# A nanobody against Gar1

The target is Gar1, a component of the H/ACA RNA-protein complex, from an unclassified Halobacteriales archaeon. The site is a patch of strands and their adjoining loops. All structures and binding changes here are computed, not measured.

Target sequence: MRPAGEVVRATGGVAVLRAAVSVDPETVDRDDPTPALSAAGLPAAGDEVVDGSLTTVGRVVDAFGPLERPYLAVDADDPAAHIGERLYVRERQR

Starting nanobody: QVQLVESGGGLVQAGGSLRLSCAASGRTISSYNMGWFRQAPGKERDIVAAILKIGGVTYYADSVKGRFTISRDNAKNTVYLQMNSLKPEDTAVYYCNAIEGGYISPYSSGSWGQGTQVTVSS

Predicted starting complex, target first:
Amino acid sequence: MRPAGEVVRATGGVAVLRAAVSVDPETVDRDDPTPALSAAGLPAAGDEVVDGSLTTVGRVVDAFGPLERPYLAVDADDPAAHIGERLYVRERQR
Amino acid sequence: QVQLVESGGGLVQAGGSLRLSCAASGRTISSYNMGWFRQAPGKERDIVAAILKIGGVTYYADSVKGRFTISRDNAKNTVYLQMNSLKPEDTAVYYCNAIEGGYISPYSSGSWGQGTQVTVSS
Repeated sequence: MRPAGEVVRATGGVAVLRAAVSVDPETVDRDDPTPALSAAGLPAAGDEVVDGSLTTVGRVVDAFGPLERPYLAVDADDPAAHIGERLYVRERQR
Repeated sequence: QVQLVESGGGLVQAGGSLRLSCAASGRTISSYNMGWFRQAPGKERDIVAAILKIGGVTYYADSVKGRFTISRDNAKNTVYLQMNSLKPEDTAVYYCNAIEGGYISPYSSGSWGQGTQVTVSS
């Protein structure tokens, strides 16, 4: 598993994480930063999010904010229970 | 395609308030992440606030937290930015953005309005 980020807020069934990775805005195509963010390890929509015990918390639904300080929205049943918690992305095997 | 028109800008004294509106047409905004961005003269466009299509999740730039509120009214197909305690550094052209997917960024390929000027005098 790799770090997704720390939960800083919860609202409407969504946990908002300050992402564990970022990119320098001057090094990316600002019209489409997604490839650079993905290469830096930012979780993508649909990625499974787990806690430190590998218990499923939810899935990534969106990413937003400044490129040097991205946030993630994670769809979770009880997102408030995770405030202050560092969460992770479960790595997939093919 | 969604078309966006911003309104509500103007000249206001420091400490004052304005409410910006972003009226959408062509498509309903319920399927879009919506954002407000601003660009001051000589500066790059920056995110001000966003409201996601799911969960009513909001994001605010640190410089506006506690002063600005983004909201969405899907029935009126409109997004608002309530701006309170305005400061001269809030002076900029404010743009509304709608994007179905991808990263919410200042120059995304989503739909953009033409902008509305906000000028805050001291």

Residues are numbered sequentially along each chain, with no antibody scheme. The site includes target V14, V61 and F64, with charged R9, R30, D62 and R69 nearby. Each step edits the best design so far, initially the starting nanobody.

## CDR3 and the surface around F64

Should N33R/G102A/Y103D, spanning CDR1 and CDR3, go into the affinity-maturation round? No; it is predicted to undermine binding severely. Binder N33 originally hydrogen-bonds to target D62, G102 grazes target A63, and Y103 lies against target P33, L37, F64 and L67, among others. The variant has no reliable pose. Aspartate may suit that greasy surface poorly, but the edits cannot be judged separately.

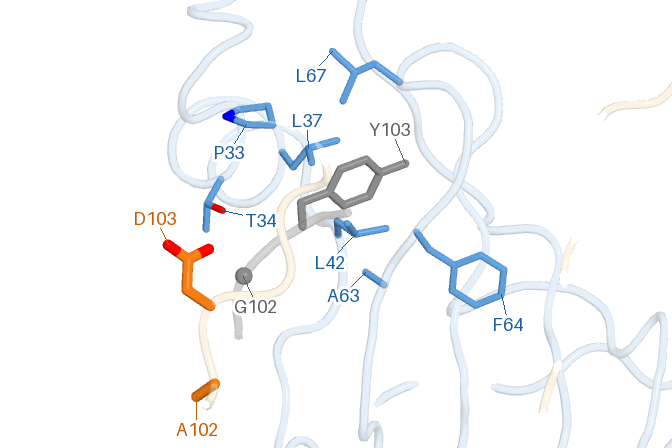
Y103D and G102A laid onto the earlier pose near target L37, A63 and F64, with old side chains gray, new ones orange and target residues blue. Dashes in these pictures mark polar contacts in a single prediction; the text counts only contacts that most of the models share.

After Y107H in CDR3, how well does this binder bind? Probably about as well as before. The tyrosine rests on target R30 and the histidine on neighbouring D31, so one contact seems to replace the other. The edit is not kept.

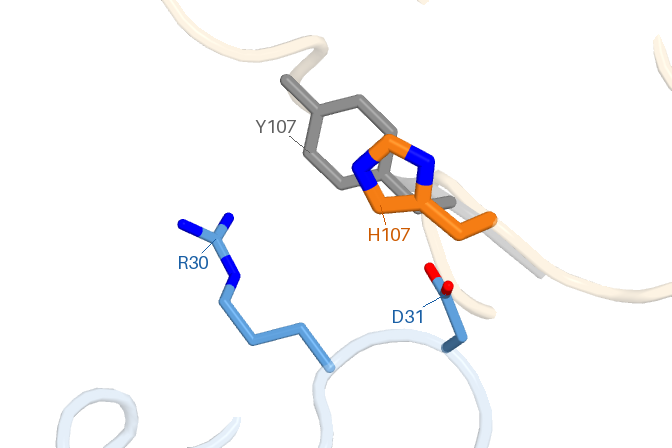
Y107H beside target R30 and D31.

Would Y59K in CDR2 hurt the binder's grip? Yes, the model expects much weaker binding. Binder Y59 covers target F64, G65, P66 and Y71, and with lysine no dependable pose emerges. A flexible, charged chain is probably a poor substitute for a broad ring here.

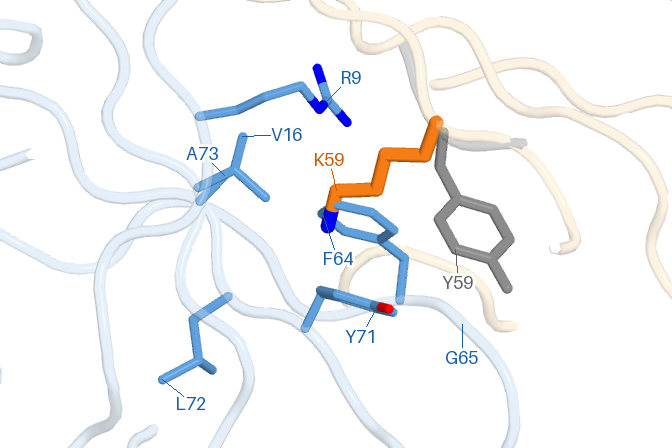
Y59K laid onto the earlier pose near target F64, G65 and Y71.

Is Y103R in CDR3 worth taking forward? No; predicted binding drops sharply, and the model cannot place the binder with confidence. Besides its nonpolar contacts, Y103 hydrogen-bonds to the backbone of target F64, G65 and P66. Arginine can donate hydrogen bonds too, but its charge likely fits badly among these residues.

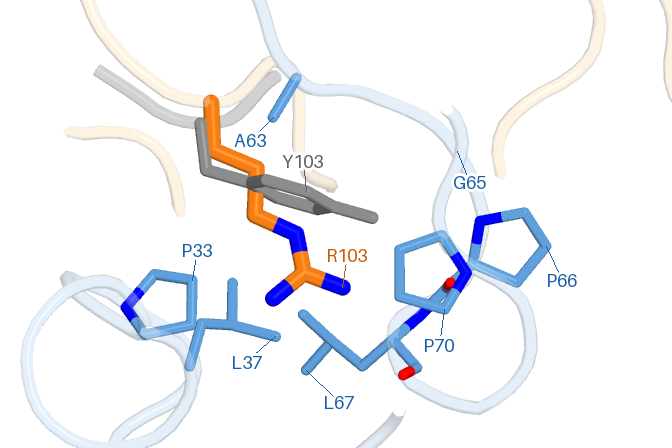
Y103R laid onto the earlier pose near target L37, A63 and L67.

How well does the binder hold after Y103T/S105G/S109A in CDR3? Probably less well. T103 and G105 pair backbone to backbone with target A63 and G65, and binder I104 and Y107 pick up contacts. However, the broad packing of Y103 goes, as do the bond from S105 to target R30's backbone and S109's faint touch on target D31. Losing the ring may matter most, though this step cannot show that.

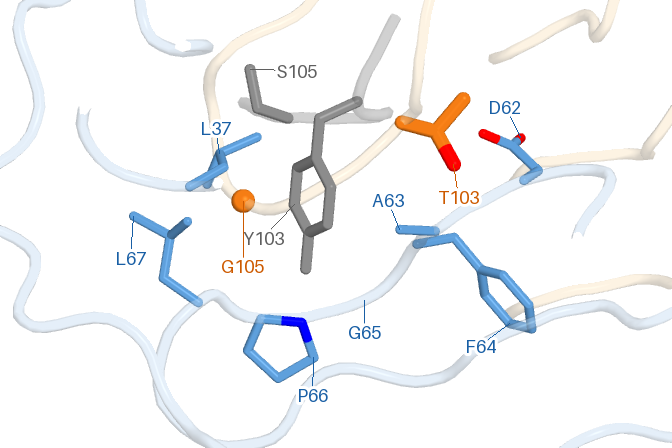
Y103T and S105G along target A63, F64 and G65.

## CDR2 and CDR1 on the strands

Would L52Y in CDR2 loosen the grip? Yes, it is predicted to weaken binding. Leucine sits on target F64, and tyrosine reaches G65 too. Yet binder V57 leaves target T11, and hydrogen bonds vanish between binder T58 and target R9 and between binder Y103 and target F64. The larger ring may displace its neighbours.

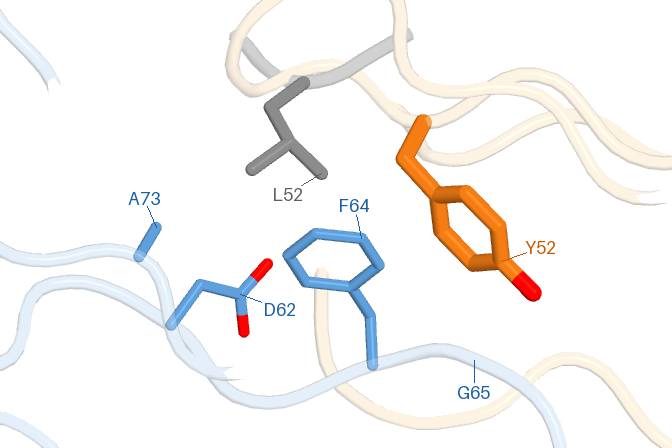
L52Y beside target F64 and G65.

Should G55S in CDR2 join the maturation round? No; it seems to undermine modelled binding. Glycine skims target T11, G12 and V14, while serine skims only G12 and V14. Binder framework I47 gains target G65 and P66, and binder Y103 loses target P33. These shifts offer no clear explanation.

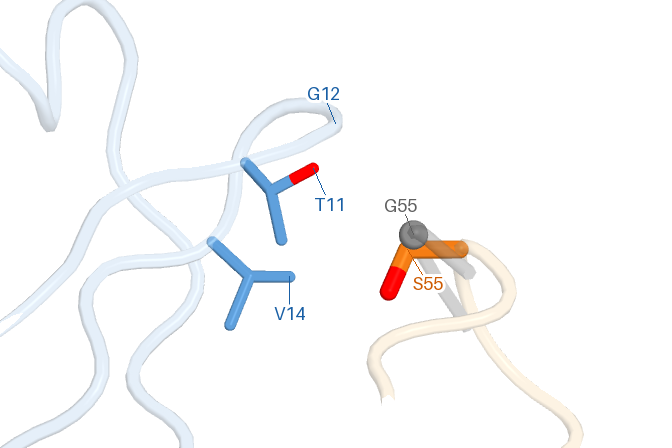
G55S near target T11, G12 and V14.

After N33K in CDR1, how does binding compare? It is probably about the same. A salt bridge replaces the hydrogen bond to target D62. Binder L52 and V57 gain contacts, but binder I104 leaves target F64 and binder Y103 loses its bond to target P66. Gains and losses may cancel, and N33 stays.

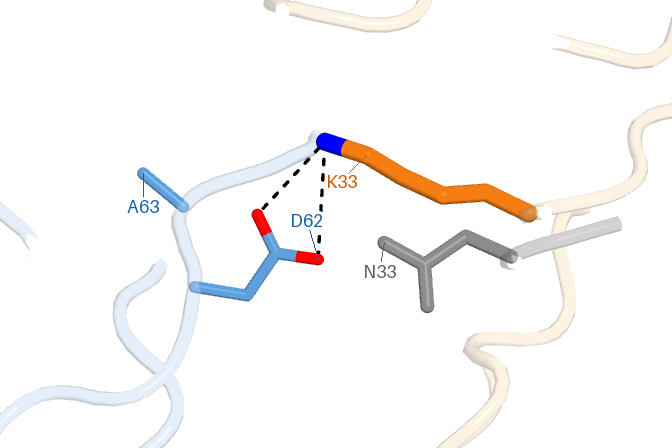
N33K beside target D62 and A63.

Would V57S in CDR2 cost the binder its grip? Yes, predicted binding is far weaker, with no trustworthy pose. Valine nestles against target T11 and V14, a nonpolar contact that a smaller, polar serine presumably cannot supply.

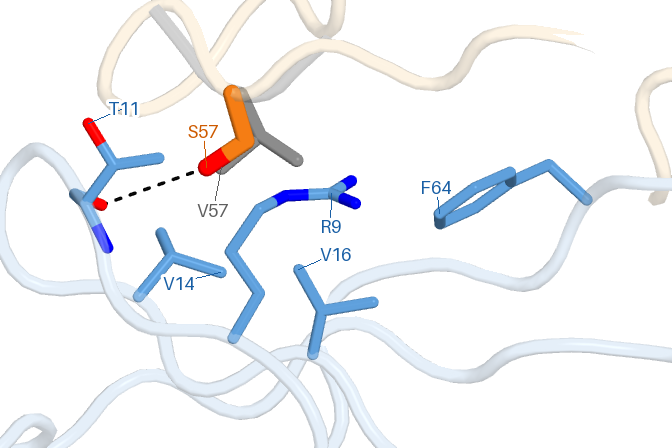
V57S near target T11, V14 and F64.

Does Y59T in CDR2 belong in the next round? No; it is expected to reduce binding, and its pose is uncertain. Threonine is probably too short to span target F64, P66 and Y71 as tyrosine does, so avoiding lysine's charge is apparently not enough.

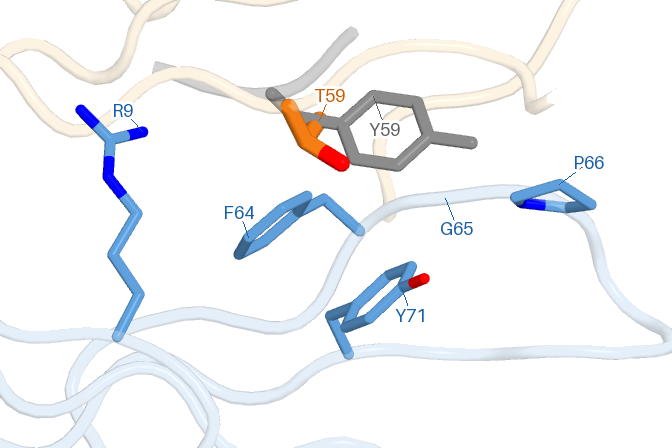
Y59T near target F64, P66 and Y71.

## CDR3 and the CDR2 turn

After G55A/I104Y/Y107D, in CDR2 and CDR3, how well does this binder bind? Probably better, and this becomes the best design so far. A55 settles on target G12 and V14, which glycine only brushes. Where I104 meets just target F64, Y104 also covers L37, A63 and L67. D107 keeps the contact with target R30 and adds a salt bridge. Meanwhile, binder Y103 gives up packing and pairs its backbone with target A63 and G65. Each edit looks chemically suitable, but none is tested alone.

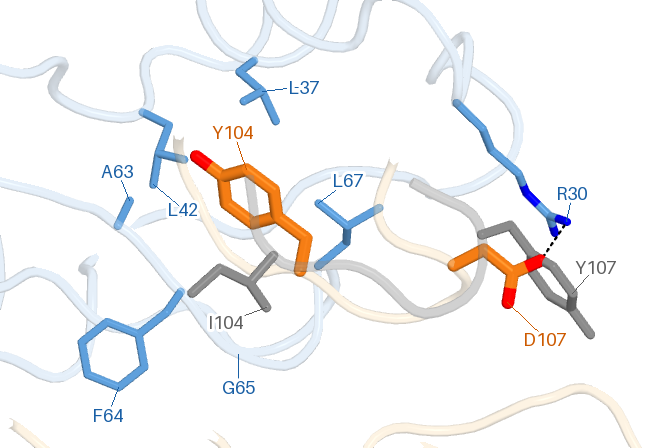
I104Y and Y107D near target R30, L37, F64 and L67, with the old binder laid onto the new pose.

Would T58D/G102Y/P106F, in the same loops, hurt the grip? Yes, the prediction is weaker binding. D58 adds a salt bridge to target R9, and Y102 reaches target P43, A44 and A45, beyond glycine's range. But F106 lacks proline's contact with target P25, binder A55 leaves target G12 and V14, and binder Y103 loses its bond to target G65. The new contacts seem not to repay the old.

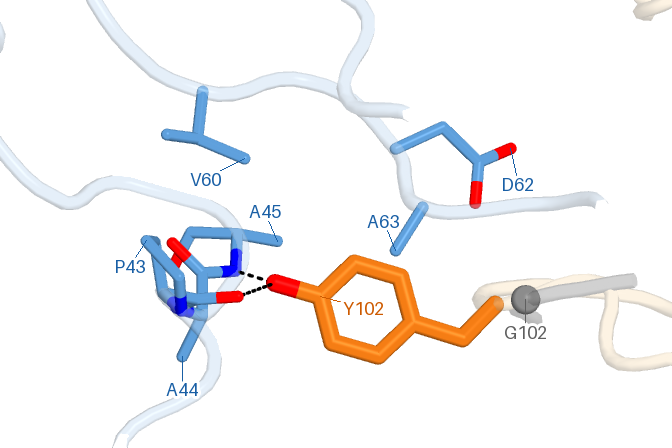
G102Y near target P43, A44, A45 and D62.

Should Y103I in CDR3 go forward? No; in this design it is predicted to damage binding badly. Y103 now holds target A63 and G65 through its backbone, which isoleucine could also do, yet no convincing pose is found. The contacts do not say why.

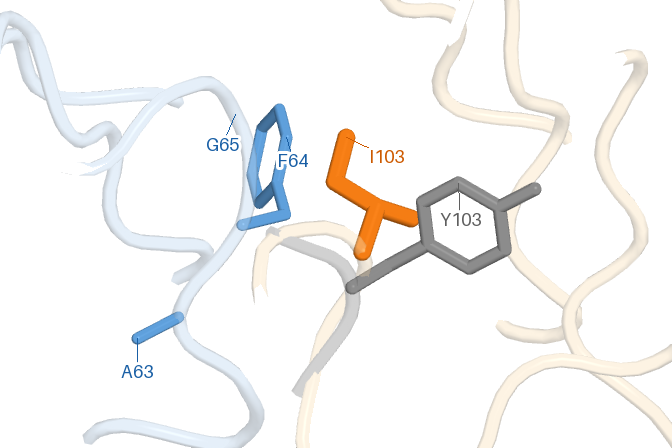
Y103I near target A63, F64 and G65.

How well does the binder bind after G101S in CDR3? Probably better, so the edit joins the best design so far. Serine, like glycine, hardly reaches target D62. The gains lie farther along: binder S105 meets target P66, and binder S109 hydrogen-bonds to target R30's backbone. Replacing a flexible glycine may steady the loop.

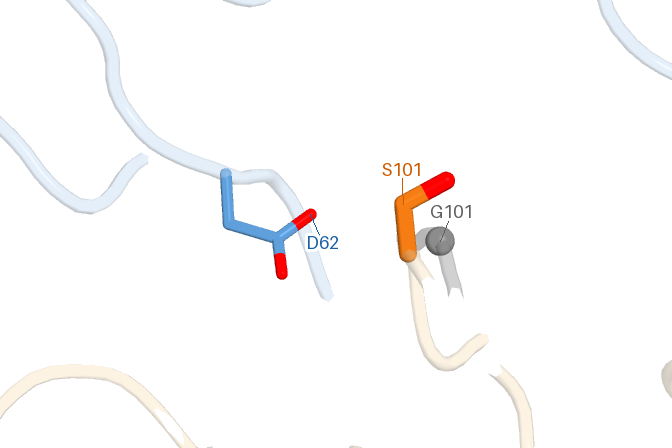
G101S near target D62.

## Around target V61 and F64

Would I54M in CDR2 harm the grip? Yes, computed binding falls steeply. Both side chains touch target V61, and the only contact lost is between binder S105 and target P66. Branched isoleucine may fit better than flexible methionine, but the contacts hardly explain so large a drop.

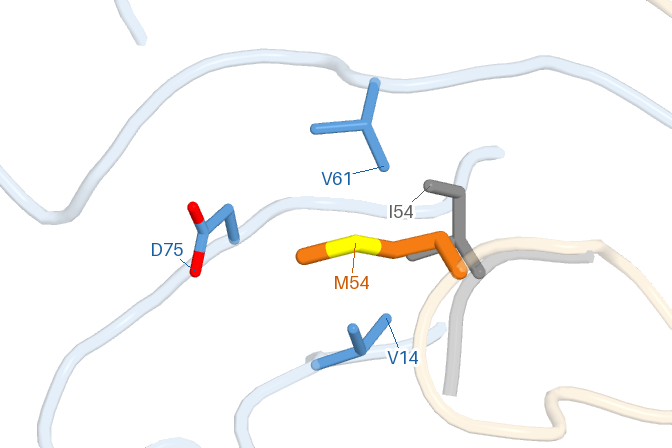
I54M near target V14 and V61.

With S101 in place, should Y103I go into the maturation round? Yes; it is now predicted to boost binding and enters the best design so far. I103 keeps the backbone bonds to target A63 and G65 and adds packing against target F64. Only G101S separates this step from the earlier attempt, suggesting that serine shapes the loop to accept isoleucine.

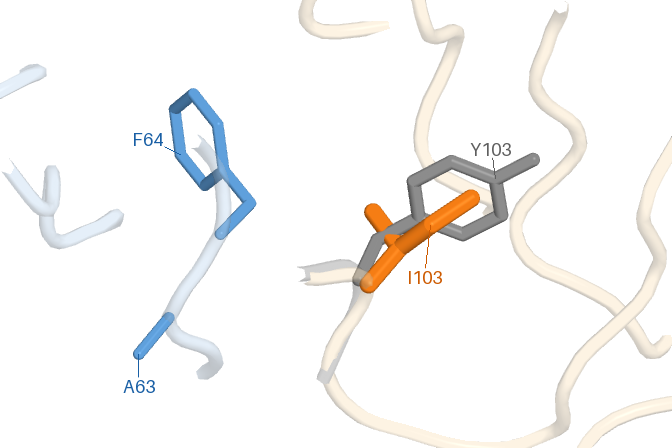
Y103I beside target A63 and F64.

After Y59S in CDR2, how well does this binder bind? Probably far less well. Serine still touches target F64 but loses P66 and Y71, and a new hydrogen bond from binder Y104 to target A63's backbone apparently cannot compensate. As with lysine and threonine, the missing ring is the likely cause.

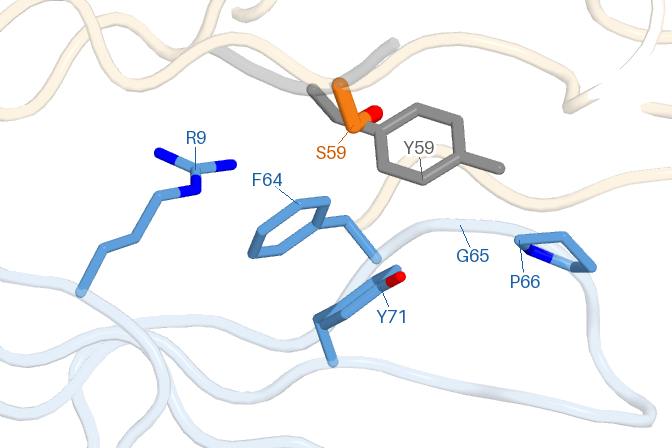
Y59S near target F64, P66 and Y71.

## What Gar1 wants from a binder

The best design overall carries G55A/G101S/Y103I/I104Y/Y107D. It has a confidently modelled interface and is predicted to bind far better than the starting nanobody.

Final nanobody: QVQLVESGGGLVQAGGSLRLSCAASGRTISSYNMGWFRQAPGKERDIVAAILKIAGVTYYADSVKGRFTISRDNAKNTVYLQMNSLKPEDTAVYYCNAIESGIYSPDSSGSWGQGTQVTVSS

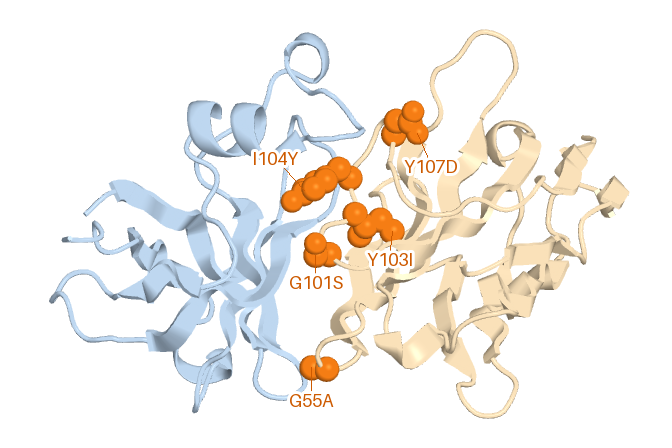
The final complex, with Gar1 pale blue, the nanobody pale orange and side chains that differ from the start as orange spheres.

The predictions favor nonpolar cover for target F64, supplied by binder L52, V57, Y59, I103 and Y104. They favor an aromatic ring at binder 59 and compact hydrophobic side chains at 52, 54 and 57. In CDR3, they favor backbone pairing with target A63, G65 and L67, and isoleucine at 103 when serine occupies 101. Binder A55, Y104 and D107 are supported as a set, offering a small group to target V14, a ring to L37 and L67, and an acid to R30.

The predictions argue against charge at binder 59 or 103, small polar residues at 55, 57 or 59, tyrosine at 52 and methionine at 54. An added salt bridge does not by itself promise better predicted binding, especially when existing contacts are lost.